User: Which surface of this bacterial glutathione peroxidase does the nanobody cover? Here are the sequences.

Target: MRFLLNLWPLSLALAGCDSRVVDAQPTSDAGFHAQSCRDLRGQDVDLGQFQGQVLLVVNVASHCGYTSQYTGLEKLHQQYKDRGFSVIAFPCNDFGGQEPGGADEIEQTCRVNYGATFPVMEKVVVSDGSGQSPIFAEFAKSTGVLPKWNFGKYLVDQQGNAVAFFGSSVKPTAGEVTDRIDGLLAASGPDATKD

Starting nanobody: EVQLQASGGGLVQAGGSLRLSCAASGSSFRVLRMAWYRQSPGKERELVAKSWSFGTLYADSVKGRFTISNDAAKNTVDLQMNSLKPEDTAVYYCNAYIRKLIGGKKVYEDVWGQGTQVTVSS

In silico complex, binder last:
């Protein structure tokens, strides 16, 4: 039995610069977990450790009009972290040059100024082209969208599939975001592995 | 082959404490996370707590009473169980999610310990 697709009637996105909400069908190829990155201090991170969690993966910047979304991202993280959820942030300088600094400046913004406790990774290139993060290339393949500004948000299911994208103007705590997180967590996640 | 050895179970009165310990041993592996699960008679195995490089997670039924801690250098995980209740009676299983490199390729697997009985009497 397949769960129904809950498509609300007006799924129209005549996207100019930034799509607000885009839903994607989950796949079984577990793309996110197969990727690697480094944390903000340059240590290898195996993304396989997030298997079984719902993730909100966000491109962030320290000098953006949306940088105050760190507060909402932390609120979302704290609300759901004990139910198998995490926010993951990737600093990115592609949009307006608004993340020019290194790890110390980035940590000052996220940890000290905004109190964020969720994972913050190394700075990456999001935009299509040479040097693009394989993580964001795979997200674009799965959802059909790349972020066109800071604070684009991908919802990743427990199997590592990007299943939704939320544009920069969608607040982290908006109903569009929390309803989808609730839906993924209520689906009971992965089946118990047989021993 | 990677093996998990768990210890520390036993019989305790309600309100008491126990500490479970688990160590992963073997060659050519990296531990990505370690966890404790439990299974009561007639019930499915359930997550109790897990620990990885970015945090911990606890089942609602044990929050505030149980504490998971790990030593990544030793590949060990402990579960401190305080304020034990009869409902905590179960076989407790250590779990590790590991990565191996086989021919340069990442291979992921869950490894399970044999289980240790915890019995909490009224």

Advisor: It covers a mostly polar patch that includes target D46, Q49, Q53 and D82, beside the nonpolar V45, F50, P119 and M121. Numbering is sequential along each chain, not by an antibody scheme. Every structure and binding effect here is computed rather than measured.

User: What does R99W in the binder's CDR3 do?

Advisor: The candidate ranks worse than the start. R99 forms a salt bridge with target D46, while the tryptophan version has no reliable pose. Losing the charge pair is a plausible cause.

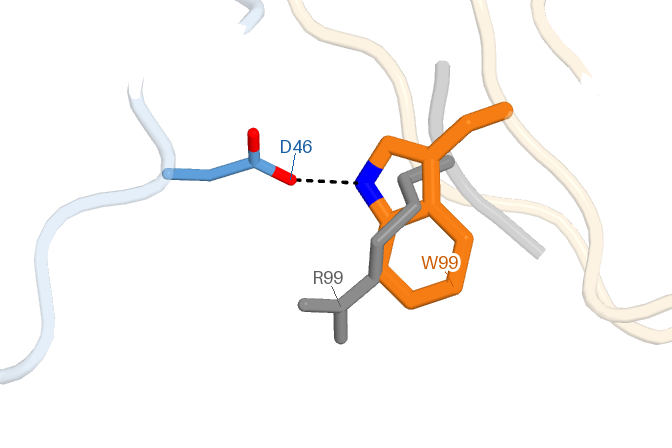
R99W is shown near target D46, with the old side chain gray, the new one orange and the target residue blue. Only one of the repeated predictions is pictured each time, with dashes for its possible hydrogen bonds; the discussion ignores those that don't recur across predictions.

User: And L32Y in CDR1?

Advisor: The calculation disfavors it. Leucine rests against target D46 and Q49, and with tyrosine the model cannot place the binder with confidence. The ring may be too bulky there.

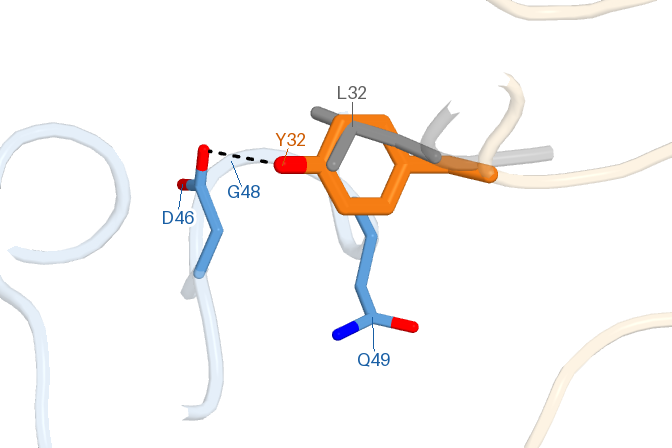
L32Y is shown with target D46, G48 and Q49.

User: What about R99E?

Advisor: It is expected to hurt. Glutamate puts a negative charge where arginine pairs with target D46, and no dependable pose emerges. Both replacements remove the positive charge, which suggests that it matters. The start remains the best design so far.

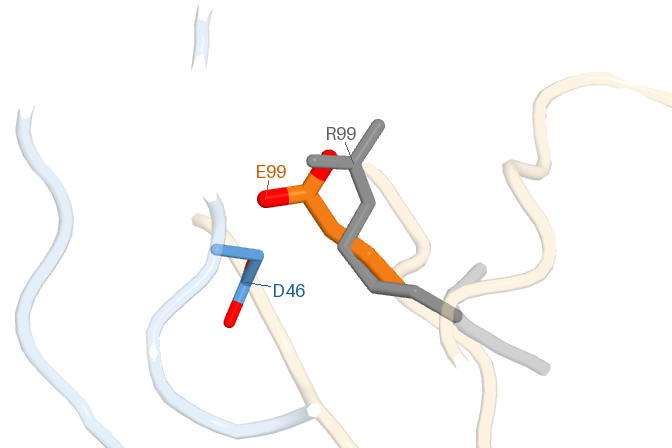
R99E is shown beside target D46.

User: How do S53T in CDR2 and Y97F in CDR3 fare together?

Advisor: The pair ranks better and is carried forward. Threonine keeps serine's hydrogen bond to target Q49, and either ring at binder position 97 only grazes target G48 and Q51. These contacts do not explain the gain, and neither change can be credited alone.

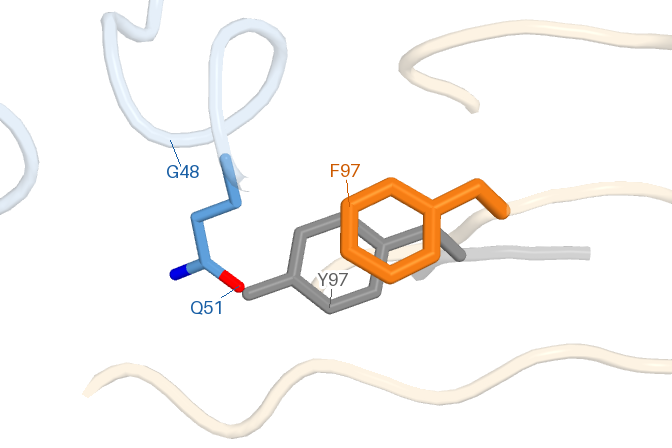
Y97F is shown with target G48 and Q51.

User: What happens with L57K in CDR2?

Advisor: By the model, this candidate is much less likely to bind than the best design so far. Leucine lies against target D82, and lysine leaves the pose unresolved. A nearby acid evidently does not guarantee a useful salt bridge. Leucine's shape may matter, or target K81 may repel the new charge.

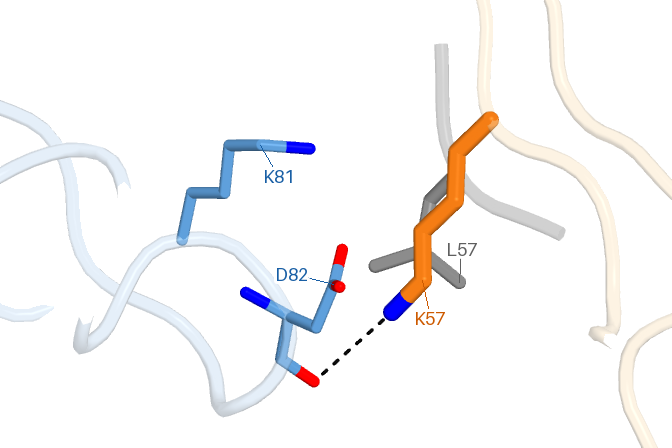
L57K is shown near target K81 and D82.

User: Suppose R33Q in CDR1 comes with F54M in CDR2?

Advisor: The calculation favors this candidate, which becomes the best design so far. Binder R33 hydrogen-bonds to the backbone of target Q49, while glutamine reaches the backbones of both Q49 and Q51. M54 keeps phenylalanine's packing against target V45, Q49, F50, P119 and M121, and adds a backbone hydrogen bond to Q49.

Elsewhere, binder L32 now touches target G48, and binder Y108 trades its D46 hydrogen bond and G48 packing for a bond to the backbone of target H33. The added backbone bonds may help, but the two changes cannot be separated.

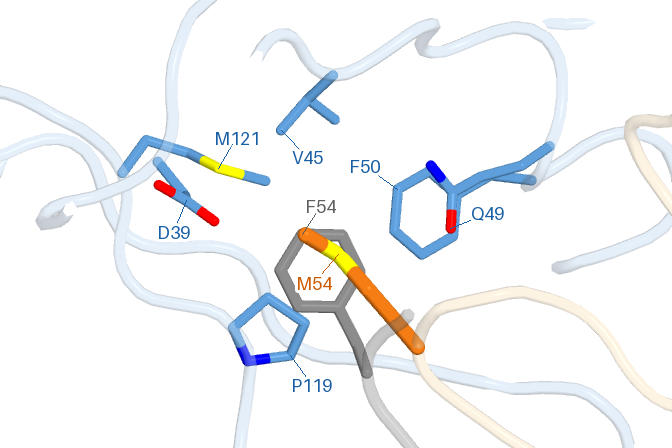
F54M is shown with target D39, V45, Q49, F50, P119 and M121.

User: What does T53V do to that design?

Advisor: It ranks worse, so threonine stays. By now T53 only brushes target Q49, as does valine, and the candidate even gains a salt bridge between binder K50 and target D191. The contacts leave the loss unexplained, though the hydroxyl shared by serine and threonine may be useful.

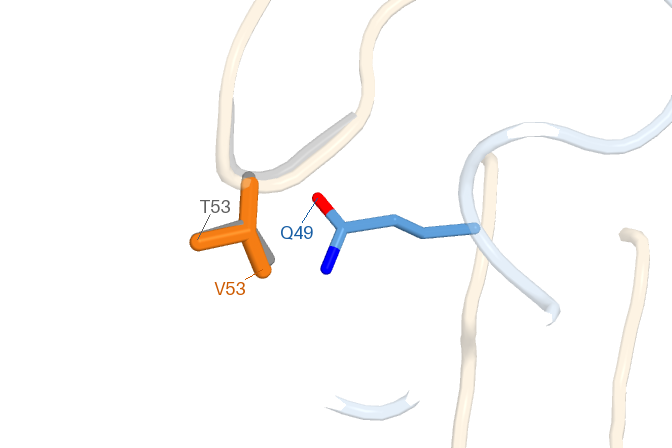
T53V is shown beside target Q49.

User: How about L32R?

Advisor: It is expected to hurt badly. Leucine sits against target D46 and G48, and arginine yields no trustworthy pose despite the nearby acid. As with tyrosine, the larger side chain may not fit.

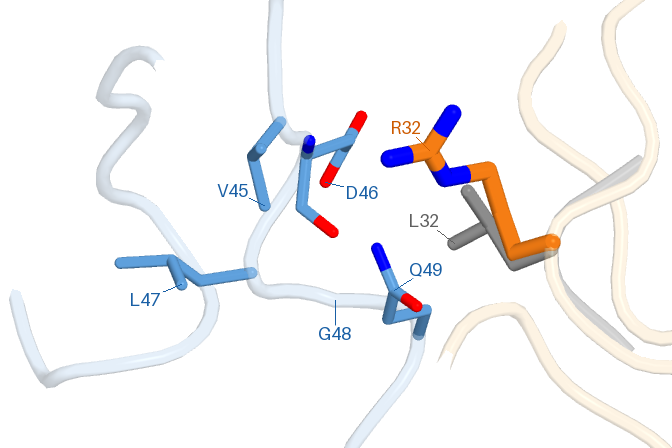
L32R, laid onto the earlier design's pose, is shown with target V45, D46, L47, G48 and Q49.

User: And M54D?

Advisor: The calculation strongly disfavors it. Methionine nestles among target V45, F50, P119 and M121, whereas with aspartate the model finds no settled arrangement. Burying a short, charged side chain among nonpolar groups is probably costly.

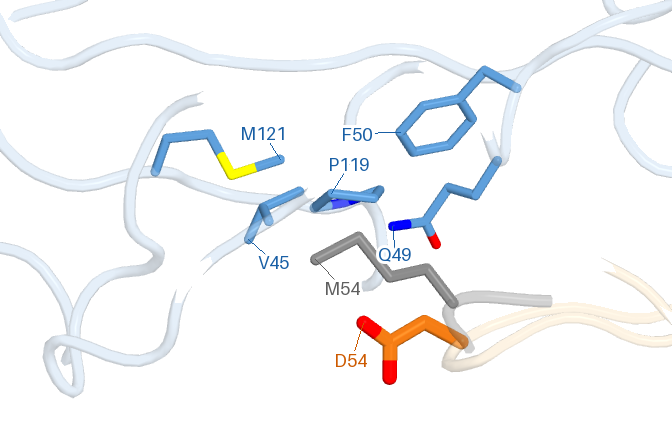
M54D, laid onto the earlier design's pose, is shown with target V45, Q49, F50, P119 and M121.

User: Where does Y108Q in CDR3 land?

Advisor: It ranks better and joins the best design so far. Tyrosine's hydrogen bond to the backbone of target H33 goes, and glutamine makes no lasting contact in this candidate. However, binder R99 takes up a bond to that backbone, and salt bridges form from binder R30 to target D46 and from binder K50 to target D191. The benefit may come from letting other residues settle.

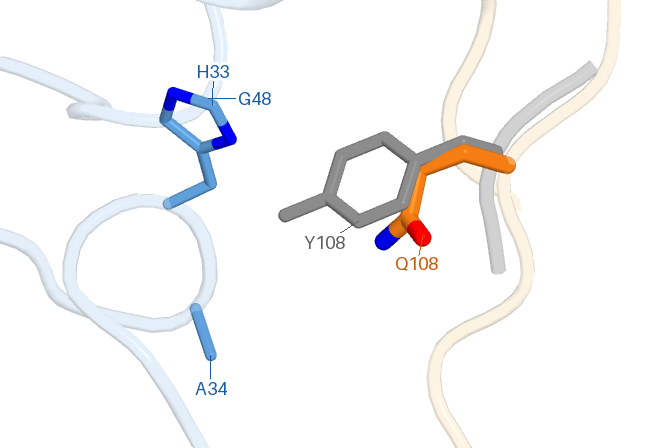
Y108Q is shown with target H33, A34 and G48.

User: What about its neighbor, with E109D?

Advisor: The ranking hardly moves, and E109 stays. Neither acid holds a contact with the target, so shortening this CDR3 side chain probably matters little to the interface.

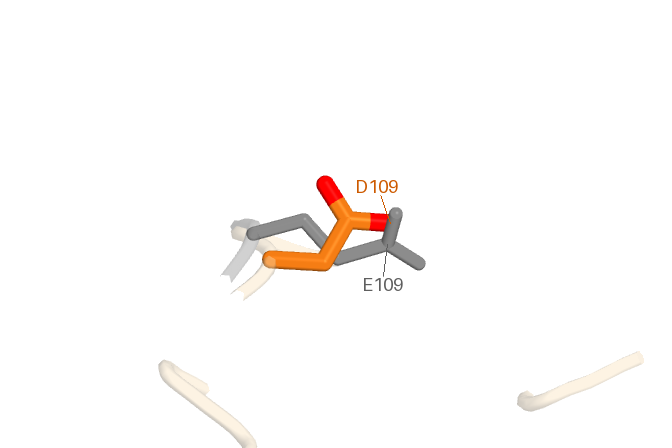
E109D is shown with no target residue close enough to draw.

User: What does the model make of M54L?

Advisor: It ranks about level, and M54 is retained. Leucine keeps the backbone hydrogen bond to target Q49 and the packing on Q49, F50 and P119, but loses V45 and M121. Given the results with phenylalanine, methionine and aspartate, nonpolar character seems more important than exact shape.

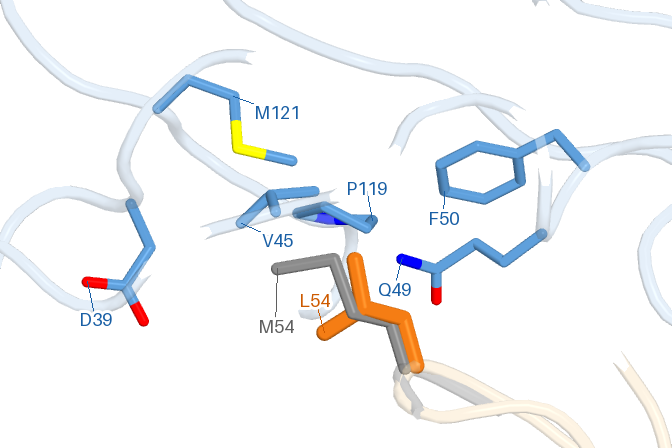
M54L is shown with target D39, V45, Q49, F50, P119 and M121.

User: And L32F?

Advisor: Binding becomes far less likely, by the model. Leucine's fit against target D46 and G48 gives way to an uncertain pose. Phenylalanine lacks tyrosine's hydroxyl and arginine's charge, so size is the simplest explanation for all three results.

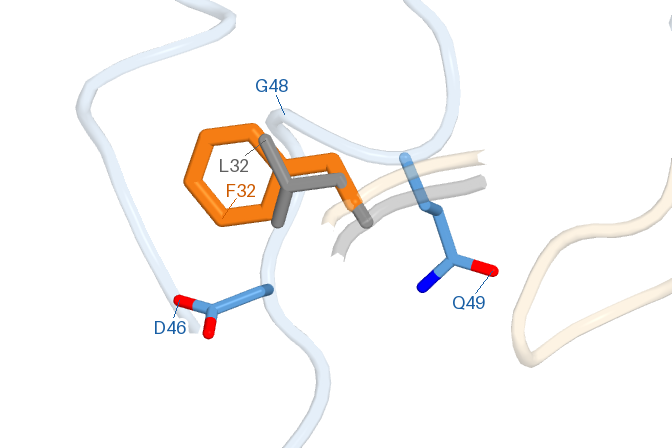
L32F is shown with target D46, G48 and Q49.

User: How does W52L in CDR2 fare?

Advisor: This candidate ranks far worse. Tryptophan lies against target Q49 and Q53, and with leucine the binder has no well-defined placement. A broad, flat ring may cover these glutamines in a way that a smaller, branched side chain cannot.

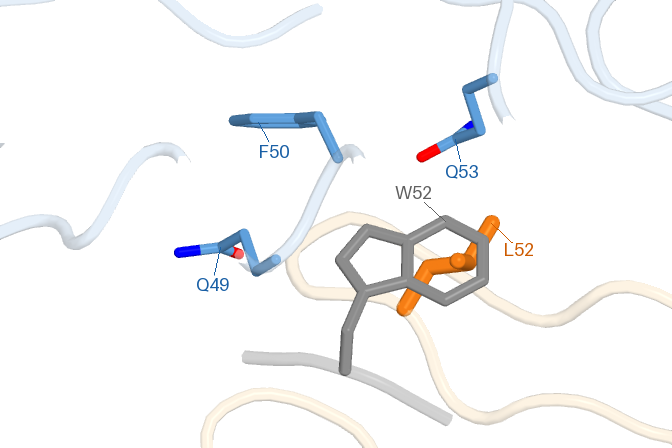
W52L is shown with target Q49, F50 and Q53.

User: What if K50R and L57V are combined in CDR2?

Advisor: Together they are strongly disfavored by the calculation. Binder K50 has a salt bridge to target D191, but arginine holds no steady contact. L57 touches target D82 and P190, while the shorter valine keeps only D82. Binder D110 also loses its packing on target K194. Either change, or both, could be responsible for this loosening.

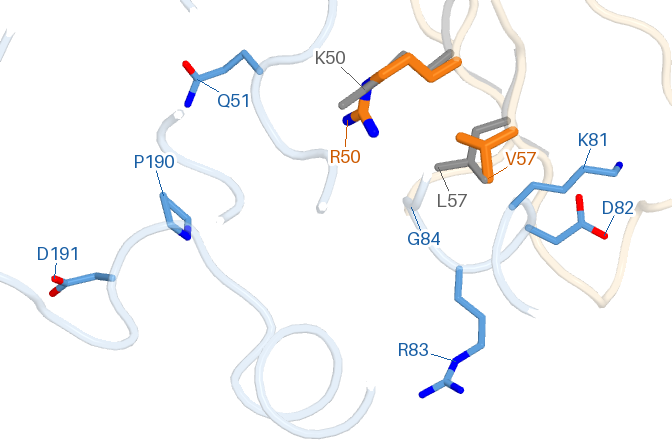
L57V and K50R are shown with target Q51, K81, D82, R83, G84, P190 and D191.

User: And W52H with F97H?

Advisor: The pair is expected to hurt. In place of tryptophan's packing on target Q49 and Q53, H52 hydrogen-bonds to both and rests on Q49 and F50. H97 touches target Q51 just as phenylalanine does, and binder Q33 and T53 gain contacts with Q49. The new bonds may not repay the loss of larger, less polar rings, though neither change is tested alone.

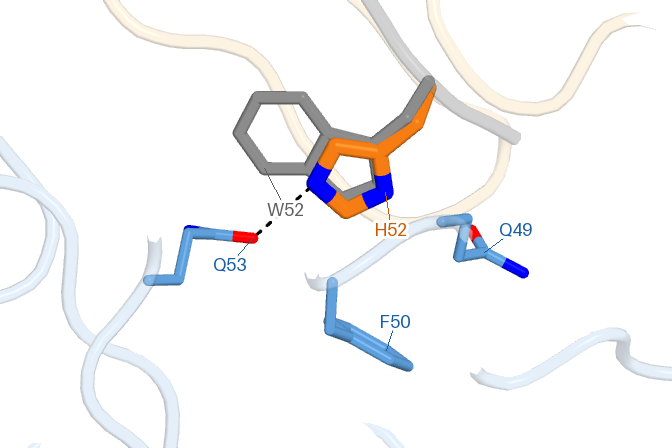
W52H is shown with target Q49, F50 and Q53.

User: How do R30H in CDR1 and W52I compare?

Advisor: Together they rank worse than the best design so far, which still dates from Y108Q. Binder R30's salt bridge to target D46 becomes a hydrogen bond with histidine. I52 touches target Q49 and F50 but loses tryptophan's contact with Q53, while binder Q33 gains packing on Q49. The lost charge, the lost ring or both could account for the decline.

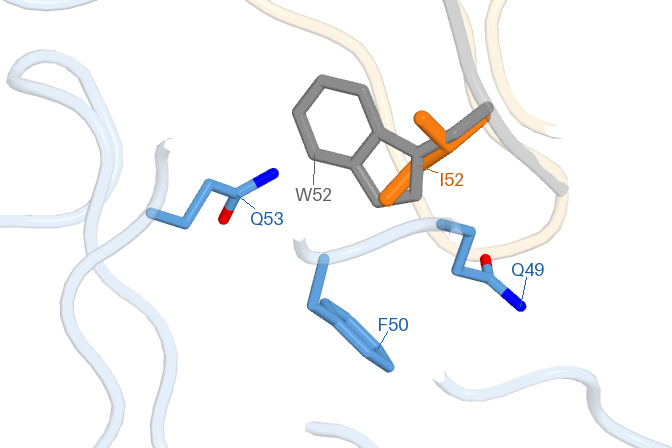
W52I is shown with target Q49, F50 and Q53.

User: What does I102G in CDR3 do?

Advisor: It is favored by the calculation and is kept. Neither isoleucine nor glycine has a persistent target contact, but binder R30 gains packing on target D46, and binder Q33 on target Q49. Glycine may let the loop bend more comfortably, although the contacts do not establish that.

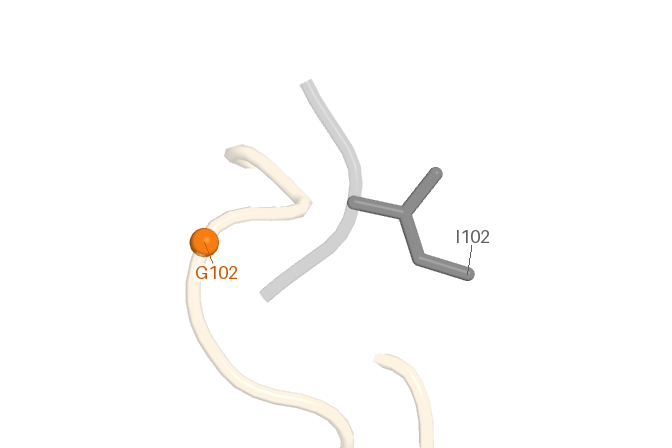
I102G is shown with the old binder laid onto the new pose and no target residue close enough to draw.

User: Which design comes out best overall?

Advisor: That candidate does, carrying R33Q, S53T, F54M, Y97F, I102G and Y108Q. It ranks far better than the start, and its interface is predicted with confidence.

Final nanobody: EVQLQASGGGLVQAGGSLRLSCAASGSSFRVLQMAWYRQSPGKERELVAKSWTMGTLYADSVKGRFTISNDAAKNTVDLQMNSLKPEDTAVYYCNAFIRKLGGGKKVQEDVWGQGTQVTVSS

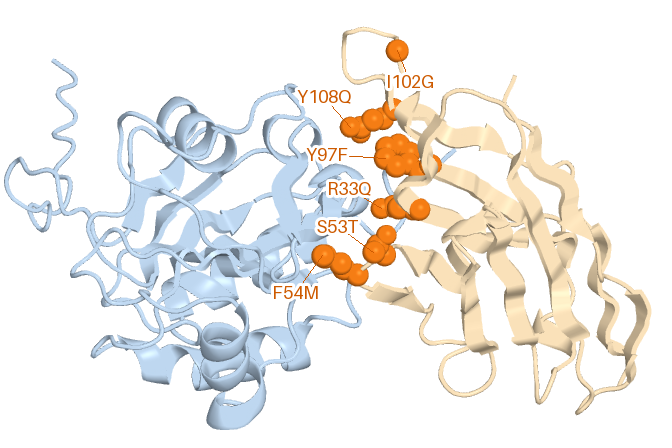
The whole final complex shows the target in pale blue, the binder in pale orange and the side chains that differ from the start as orange spheres.

User: So what does this target want from a binder?

Advisor: The predictions favor a nonpolar side chain at binder position 54, methionine or leucine, in the patch around target F50 and P119. They favor tryptophan at 52 against target Q49 and Q53, leucine at 32 against D46 and G48, and leucine at 57 against D82. Binder Q33 bonds to the backbone of target Q49 and Q51, with F97 resting on Q51, though neither is tested alone.

Charge pairs surround this core in the final model. Binder R30 and R99 meet target D46, binder K63 meets target D82, and binder D110 meets target K194. Of these, only R99 is probed on its own. In CDR3, the calculation prefers glutamine at 108, which ends up bonded to the backbone of target H33, and glycine at 102. A hydroxyl at CDR2 position 53 also appears useful.

The predictions argue against larger side chains at binder position 32, smaller ones at 52, an acid at 54 and losing the positive charge at 99. They also discourage adding a positive charge at 32 or 57 merely because a target acid is close.